The site on the regulatory protein RecX from Atopobiaceae posed a mixed chemical problem. Its helices and loops placed small and aliphatic side chains among arginines and carboxylates, so a binder had to cover nonpolar surface while accommodating charges of both signs. All structures and outcomes here came from computation, and no affinity was measured.

Target sequence: MSASLTSWEVVLPERGAQGLARRRPRALVRMSSATGGDEELSVPVAVGRRLSAAQRSGEAAPGSRAELVYLVGQLSRSCGRARVEDLVGRRDYAEQELAQKLAQDGYASVTVEALVDRARECGLVDDARFAGAFVRSKVLAGWGRAKISRELELRGISVDEVEGWPDEFFSEADERSRALGLARRHRLTGKNDYQKLVRFLCGRGFALGMSCDVAREVLDDAR

Starting minibinder: MSEEQRELIRELAVMFEDGIPDFLRPLFERYARKLKTVKPEDYGALFLDFLRQAYDLYRWHTEAQ

Predicted structure:
């Protein structure tokens, strides 16, 4: 038999506490029982808001700890589904990115795993689709191959998994032309320009050998 | 046109019968932005991608109900 609740409350975070921490602000569900003492659960703000509204309306009147925890679980799945819907409607996500967003919101790992698995099954997330779109977008933004590869890896995607990598997305000639364009626009100071250009191009994701060749060409032309 | 594509079109027609659902508004905004960055020759492919995403989101939304 679950412990009977003597009281419970939802504590919402203060407005404006968001945006500065790695984790988003959370709501707290506090409960007291005669035999279980005091307990506190950390939940996403969306869950806290719905639970608080349900308490005020009388729709949520759990009599035990177990009933309250069950209700929190139900609201977490419902709020989490709505969050997934909002996120993937706005842009594509890699699976790992979506999982990280939900975890940052404060959803439990079992809930996050279930939501992401279902989203994959429904086609809402697809790492192959994400990677293709990501590569095309970043090539247009002027990123070199190495930077794109690194950023995919941070999102849990190896370029080995990307259909058509690299030839479908770039050629050596096209990549060299982009590097030249960037280097020619880079301001020269007359001091250590070779090293500065190489560092700049490598920072944009171009291979070291190509960066060196391009930097030499630009400086030779400037003479 | 495949039977799968015909079924998709029919389901989307029902979905939009009473106007654009609010839950799809971010997707419309996303694809409006994409339209500004693609060449006219790619408009057809972009539109088909939009339809697939709208269908998947619709199923997700109705599954949660």
């Amino acid at each position: 038999m679950s412990a009977s609740l003597t009281s419970w409350e939802v504590v919402l975070p203060e407005r404006g506490a968001q945006g500065l921490a790695r984790r988003r602000p959370r709501a707290l569900v506090r409960m007291s029982s005669a035999t279980g003492g005091d307990e506190e659960l950390s939940v996403p703000v969306a869950v806290g808001r719905r639970l608080s509204a349900a308490q005020r309306s009388g729709e949520a009147a759990p009599g035990s700890r177990a009933e309250l925890v069950y209700l929190v679980g139900q609201l977490s799945r419902s709020c989490g589904r709505a969050r997934v819907e909002d996120l993937v409607g706005r842009r594509d996500y890699a699976e790992q990115e979506l999982a990280q967003k939900l975890a940052q919101d404060g959803y439990a790992s079992v809930t996050v795993e279930a939501l992401v698995d279902r989203a994959r099954e429904c086609g809402l997330v697809d790492d192959a689709r994400f990677a293709g779109a990501f590569v095309r977008s970043k090539v247009l933004a002027g990123w070199g191959r190495a930077k794109i590869s690194r950023e995919l890896e941070l999102r849990g995607i190896s370029v080995d998994e990307v259909e058509g990598w690299p030839d479908e997305f770039f050629s050596e000639a096209d990549e060299r032309s982009r590097a030249l364009g960037l280097a020619r626009r880079h301001r020269l100071t007359g001091k250590n320009d070779y090293q500065k250009l190489v560092r700049f191009l490598c920072g944009r994701g171009f291979a070291l050998g190509m960066s060196c060749d391009v930097a030499r060409e630009v400086l030779d032309d400037a003479r | 046109m495949s039977e799968e594509q015909r079924e998709l079109i029919r389901e989307l027609a029902v979905m939009f019968e009473d106007g654009i659902p609010d839950f799809l508004r971010p997707l419309f905004e996303r694809y409006a932005r994409k339209l500004k960055t693609v060449k006219p020759e790619d408009y057809g492919a972009l539109f088909l991608d939009f339809l697939r995403q709208a269908y998947d989101l619709y199923r997700w939304h109705t599954e949660a109900q």

The binder faced the site with its second and third helices and its C-terminal tail. Residues numbered up to 65 below are the binder's, and higher numbers are the target's.

## Design 1: W60F

W60F, in helix 3, was predicted to strengthen binding. The tryptophan had lain among the target's R81, V84, E85, L115, R118, A119, C122 and L124, donating a hydrogen bond to the R81 backbone. Phenylalanine gave up that bond and the L115 contact but kept the rest, while binder P26 and D56 gained contacts with G89 and C122. The smaller ring may have let the helices settle closer. This became the best design so far.

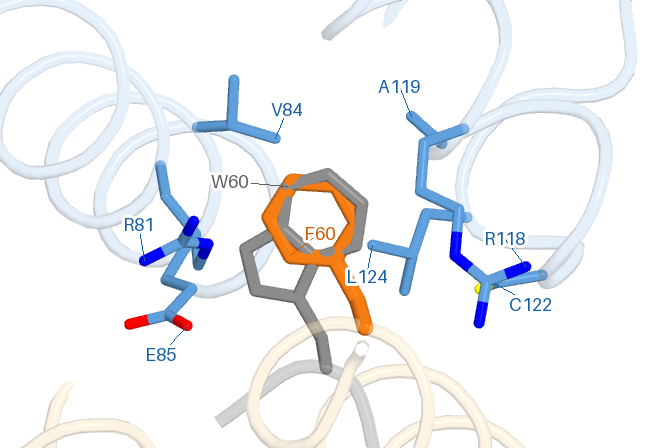
W60F beside target R81, V84, E85, R118, A119, C122 and L124, with the old side chain gray, the new one orange and target residues blue. These views use one predicted model apiece and draw its polar contacts as dashes; only those that persist from model to model count as bonds in the text.

## Design 2: E7R and Q53R

Adding E7R and Q53R was predicted to stabilize the complex further. Position 7, in helix 1, had no steady target contact before or after. In helix 3, Q53 had only grazed the target, whereas R53 formed a salt bridge with D92, despite lying near the positive R129. The backbone of binder A64 also gained a hydrogen bond to R118. The salt bridge was the likeliest cause, though neither mutation was tested alone. Both were carried forward with W60F as the best design so far.

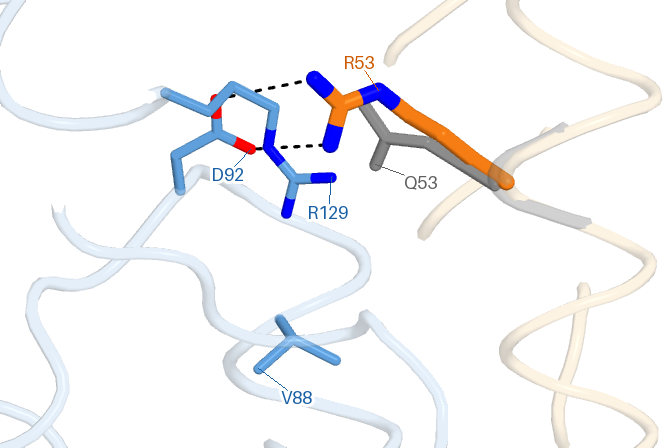
Q53R with target V88, D92 and R129.

## Design 3: L27F

L27F was predicted to weaken binding and was dropped. Both side chains rested on target G89 from helix 2, so the contacts did not explain the loss. Glycine lets a partner approach the backbone closely, and a rigid ring may have fitted there less well.

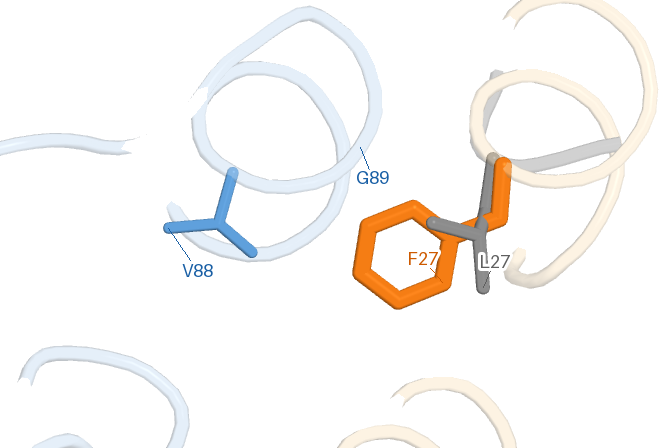
L27F with target V88 and G89.

## Design 4: L48G

With L48G, predicted binding stayed about the same. Neither residue at this helix 3 position touched the target steadily. Glycine generally makes helices less stable, but no cost showed at the interface. The mutation was not kept.

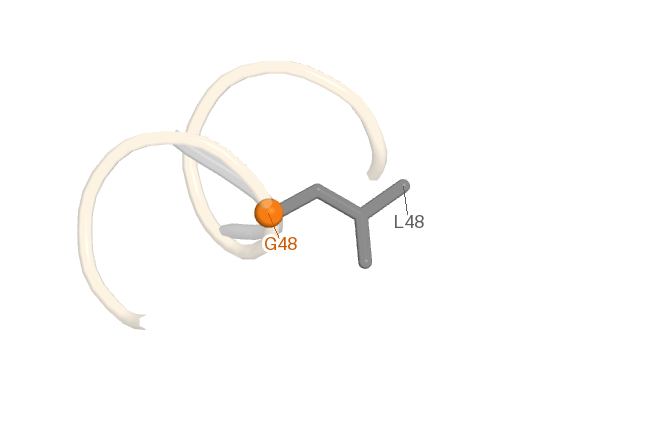
L48G, with no target residue close enough to be drawn.

## Design 5: L24A and A64T

Together, L24A and A64T left the predicted stability of the complex essentially unchanged. Position 24, in helix 2, made no steady contact either way. In the tail, T64 leaned on target R81, and its backbone hydrogen bond moved there from R118, apparently an even trade. Neither mutation was retained.

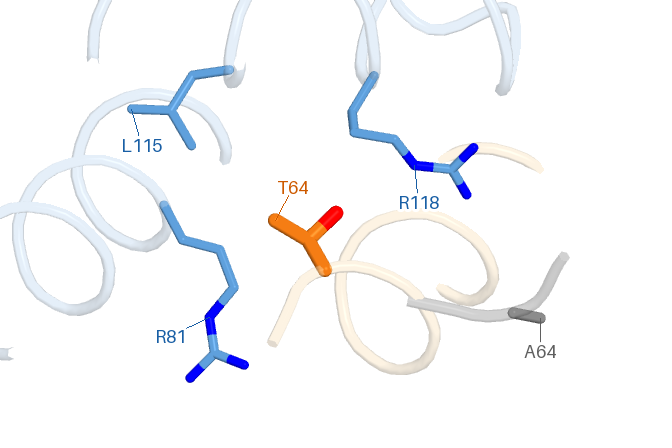
A64T with target R81, L115 and R118, the old binder laid onto the new pose.

## Design 6: L51R and A64T

Pairing L51R with A64T was predicted neither to strengthen nor to weaken binding. The new arginine in helix 3, like the leucine, found no steady target partner. T64 again bonded to R81 through its backbone, this time also lying against R118. The pair was set aside.

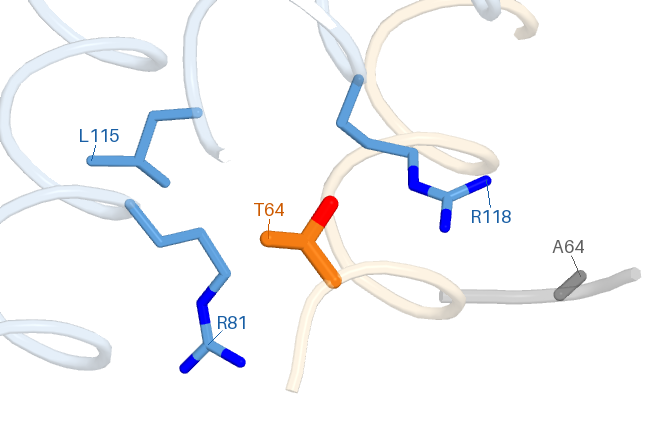
A64T near target R81, L115 and R118, the old binder overlaid on the new pose.

## Design 7: F23Y and F28V

F23Y and F28V, both in helix 2, made little difference to predicted binding. Tyrosine met target E85 more fully than phenylalanine had, while position 28 remained out of steady contact. The A64 hydrogen bond to R118 disappeared without evident cost. Neither mutation was kept.

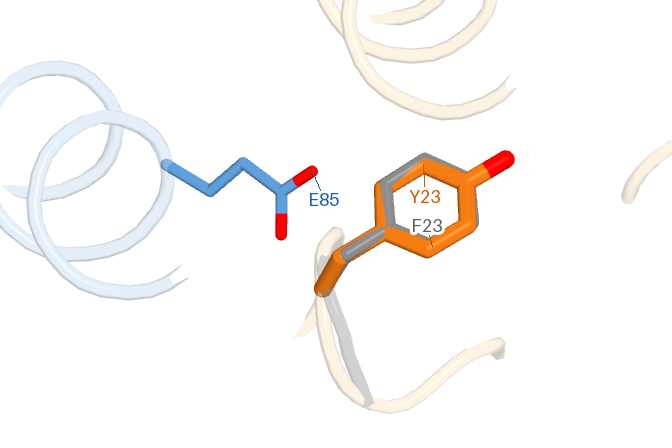
F23Y next to target E85.

## Design 8: A64T

A64T alone had no clear effect on the predicted stability of the complex. Threonine again touched target R81 and R118 and moved the backbone hydrogen bond to R81. The tail seemed equally well served by either arginine, and alanine stayed.

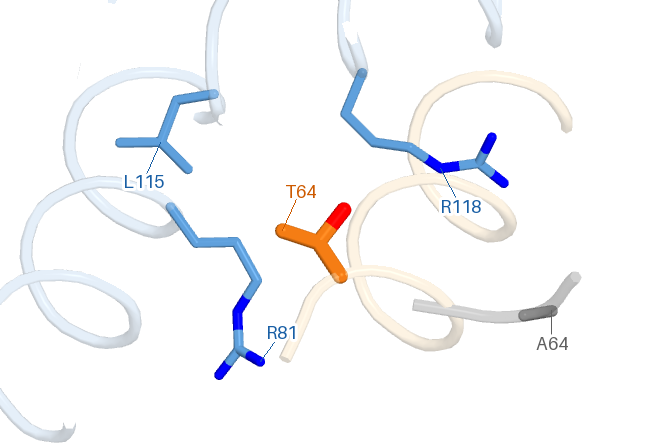
A64T and target R81, L115 and R118, with the old binder placed on the new pose.

## Design 9: F23L and L57S

The combination of F23L and L57S was predicted to destabilize the complex severely and was rejected. Residue 23 only brushed target E85, as before. In helix 3, L57 had covered E85 and L124, whereas serine hydrogen-bonded to E85 and no longer reached L124. Lost nonpolar packing was the probable cause, although F23L could have contributed.

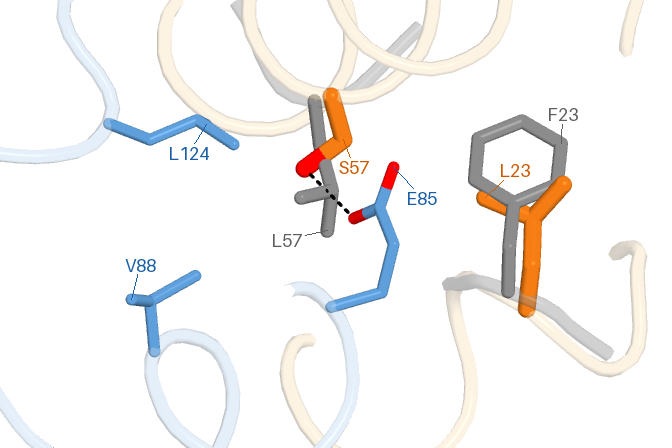
L57S and F23L with target E85, V88 and L124.

## Design 10: F23L and F60Y

Binding was predicted to weaken with F23L and F60Y, so neither was adopted. L23 lay against target E85. Y60 kept all of the phenylalanine's neighbors and added a hydrogen bond to the L115 backbone, while A64 lost its bond to R118. Burying a hydroxyl may have cost more than the new bond repaid, but the effect could not be separated from that of F23L.

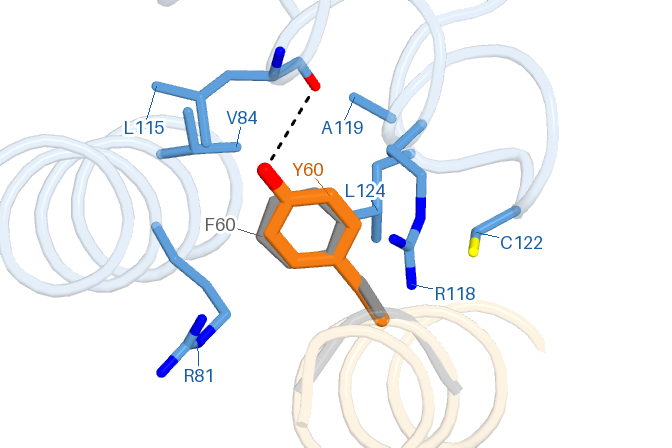
F60Y among target R81, V84, L115, R118, A119, C122 and L124.

## Design 11: R30Y

R30Y, in helix 2, was predicted to destabilize the complex. The arginine had run along target R90 and R91 and formed a salt bridge with D92, whereas tyrosine kept only the R90 contact. Binder R53 also left D92, bonding to the V88 backbone instead. Losing both ion pairs plausibly explained the result, and R30 was retained.

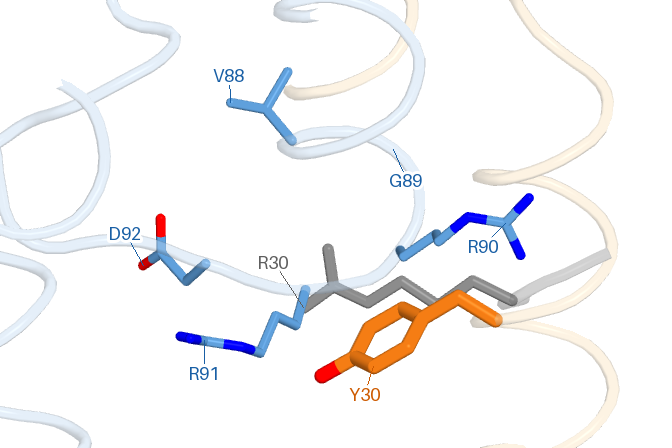
R30Y with target V88, G89, R90, R91 and D92.

## Design 12: F23Y and R59L

Predicted binding held roughly level with F23Y and R59L. Y23 again sat against target E85. In helix 3, R59 had rested on C122, while leucine only skimmed C122 and R118. Either these contacts mattered little or the changes canceled, and neither was carried forward.

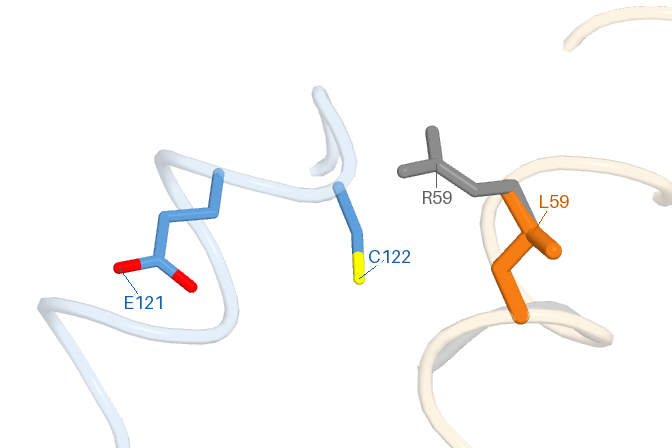
R59L near target E121 and C122.

## Design 13: E63L

E63L was predicted to leave the complex about as stable as before. The tail glutamate had made only glancing contact with target R118. The L63 backbone hydrogen-bonded to that arginine while the A64 bond was lost, so the negative charge appeared dispensable. The mutation was not taken up.

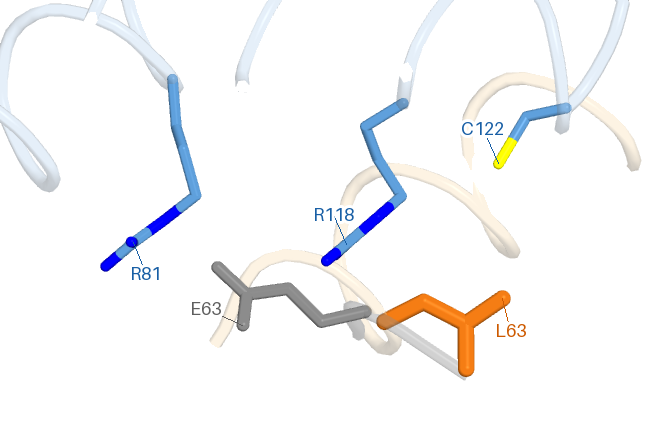
E63L with target R81, R118 and C122.

## Design 14: F23Y and R30H

F23Y with R30H was predicted to weaken binding and was discarded. Y23 contacted target E85 as before. Histidine, shorter than arginine and mostly neutral, touched R90 and bonded to its backbone but lost R91 and D92. R53 again abandoned its salt bridge. Since F23Y had appeared in two neutral designs, the resemblance to R30Y pointed to position 30.

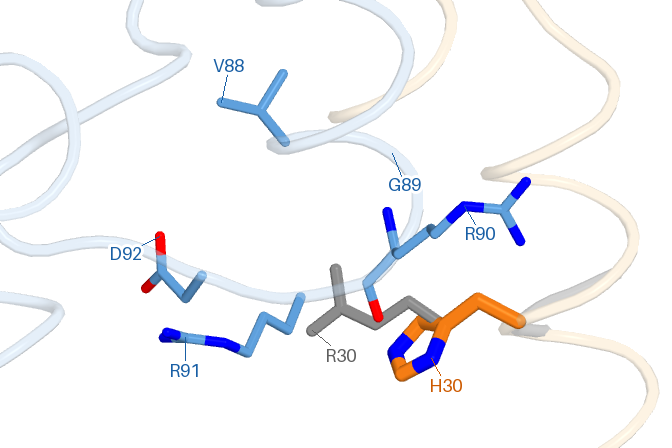
R30H with target V88, G89, R90, R91 and D92.

## Design 15: F23W

F23W brought no appreciable change in predicted binding. The larger ring made more contact with target E85, and the A64 hydrogen bond to R118 was lost. Position 23 seemed to have room for bulk without rewarding it, and phenylalanine remained.

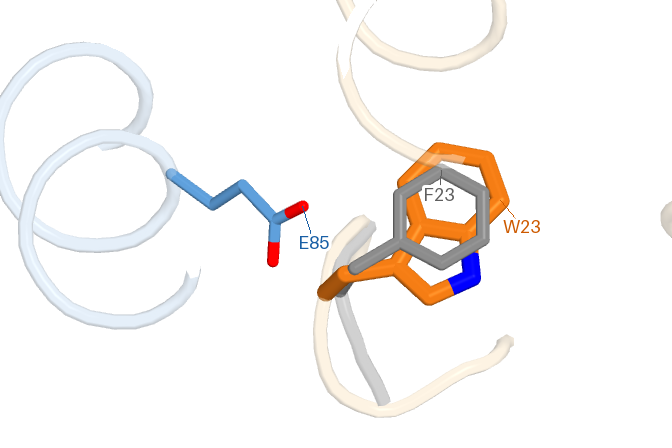
F23W beside target E85.

## Design 16: L57K

L57K was predicted to weaken binding sharply and was rejected. Lysine still lay against target E85 and L124, but it hydrogen-bonded to the E85 backbone and formed no salt bridge. An unpaired charge in a sheltered spot was probably costly. As with serine, a polar bond did not seem to replace a fully nonpolar side chain.

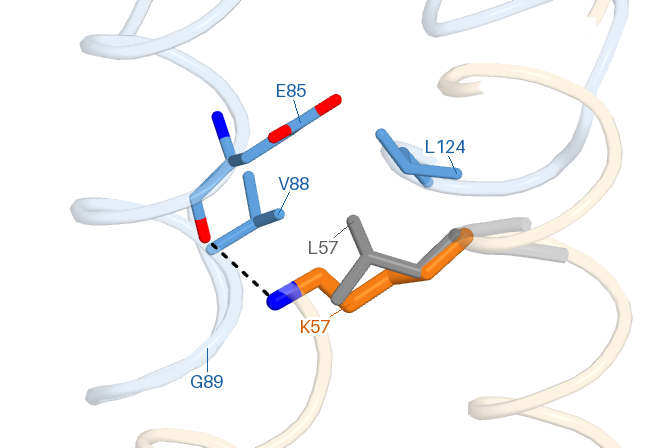
L57K with target E85, V88, G89 and L124.

## Design 17: A64D

After A64D, the predicted stability of the complex was much the same. Aspartate exchanged the backbone hydrogen bond to target R118 for a salt bridge with that residue. At the end of the chain, water and mobility may have blunted the value of an ion pair. A64D was not kept.

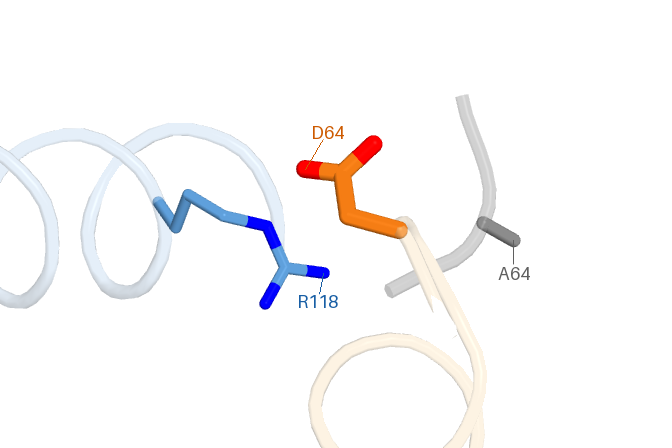
A64D with target R118, the old binder laid onto the new pose.

## Design 18: L57I and F60A

L57I and F60A together were predicted to destabilize the complex greatly, and both were dropped. The binder could no longer be placed reliably, so its new contacts were unknown. Alanine removed the ring that had touched seven target residues, the likelier cause, though β-branched isoleucine might also have disturbed packing on E85 and L124.

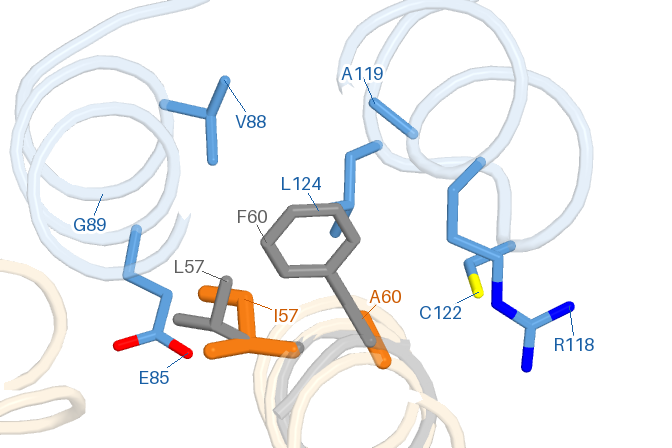
F60A and L57I with target E85, V88, G89, R118, A119, C122 and L124, the variant laid onto the earlier design's pose.

## The final design

Design 2, carrying E7R, Q53R and W60F, was the best overall. It was predicted to bind far more strongly than the starting minibinder, with a confidently modeled interface.

Final sequence: MSEEQRRLIRELAVMFEDGIPDFLRPLFERYARKLKTVKPEDYGALFLDFLRRAYDLYRFHTEAQ

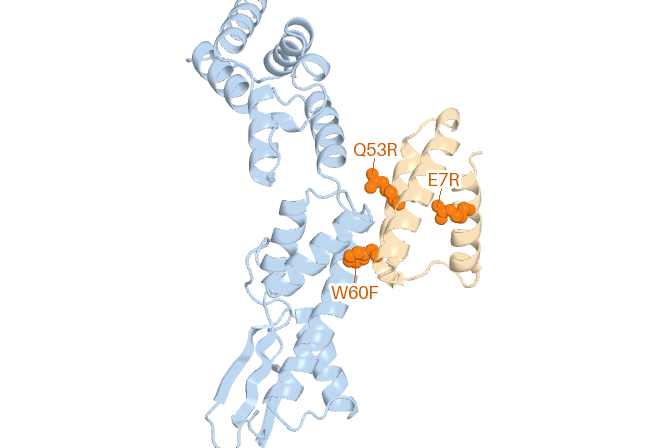
The final complex, with the target pale blue, the binder pale orange and side chains that differ from the start as orange spheres.

## What the target wants

The predictions favored a nonpolar center on helix 3. At binder position 60, phenylalanine suited the pocket around target V84, A119, C122 and L124 better than tryptophan, and designs containing tyrosine or alanine fared worse. Position 57 favored leucine against E85 and L124, with H61 hydrogen-bonding to E85 nearby. On helix 2, leucine at 27 suited G89 better than phenylalanine.

Beside this center, the predictions favored arginines at 30 and 53, both paired with target D92, although R53 was never separated from E7R. Aromatic swaps at 23 and mutations at tail positions 63 and 64 offered no gain. The changes to avoid were polar or charged residues at 57, loss of the ring at 60, an aromatic ring at 27 and replacement of R30.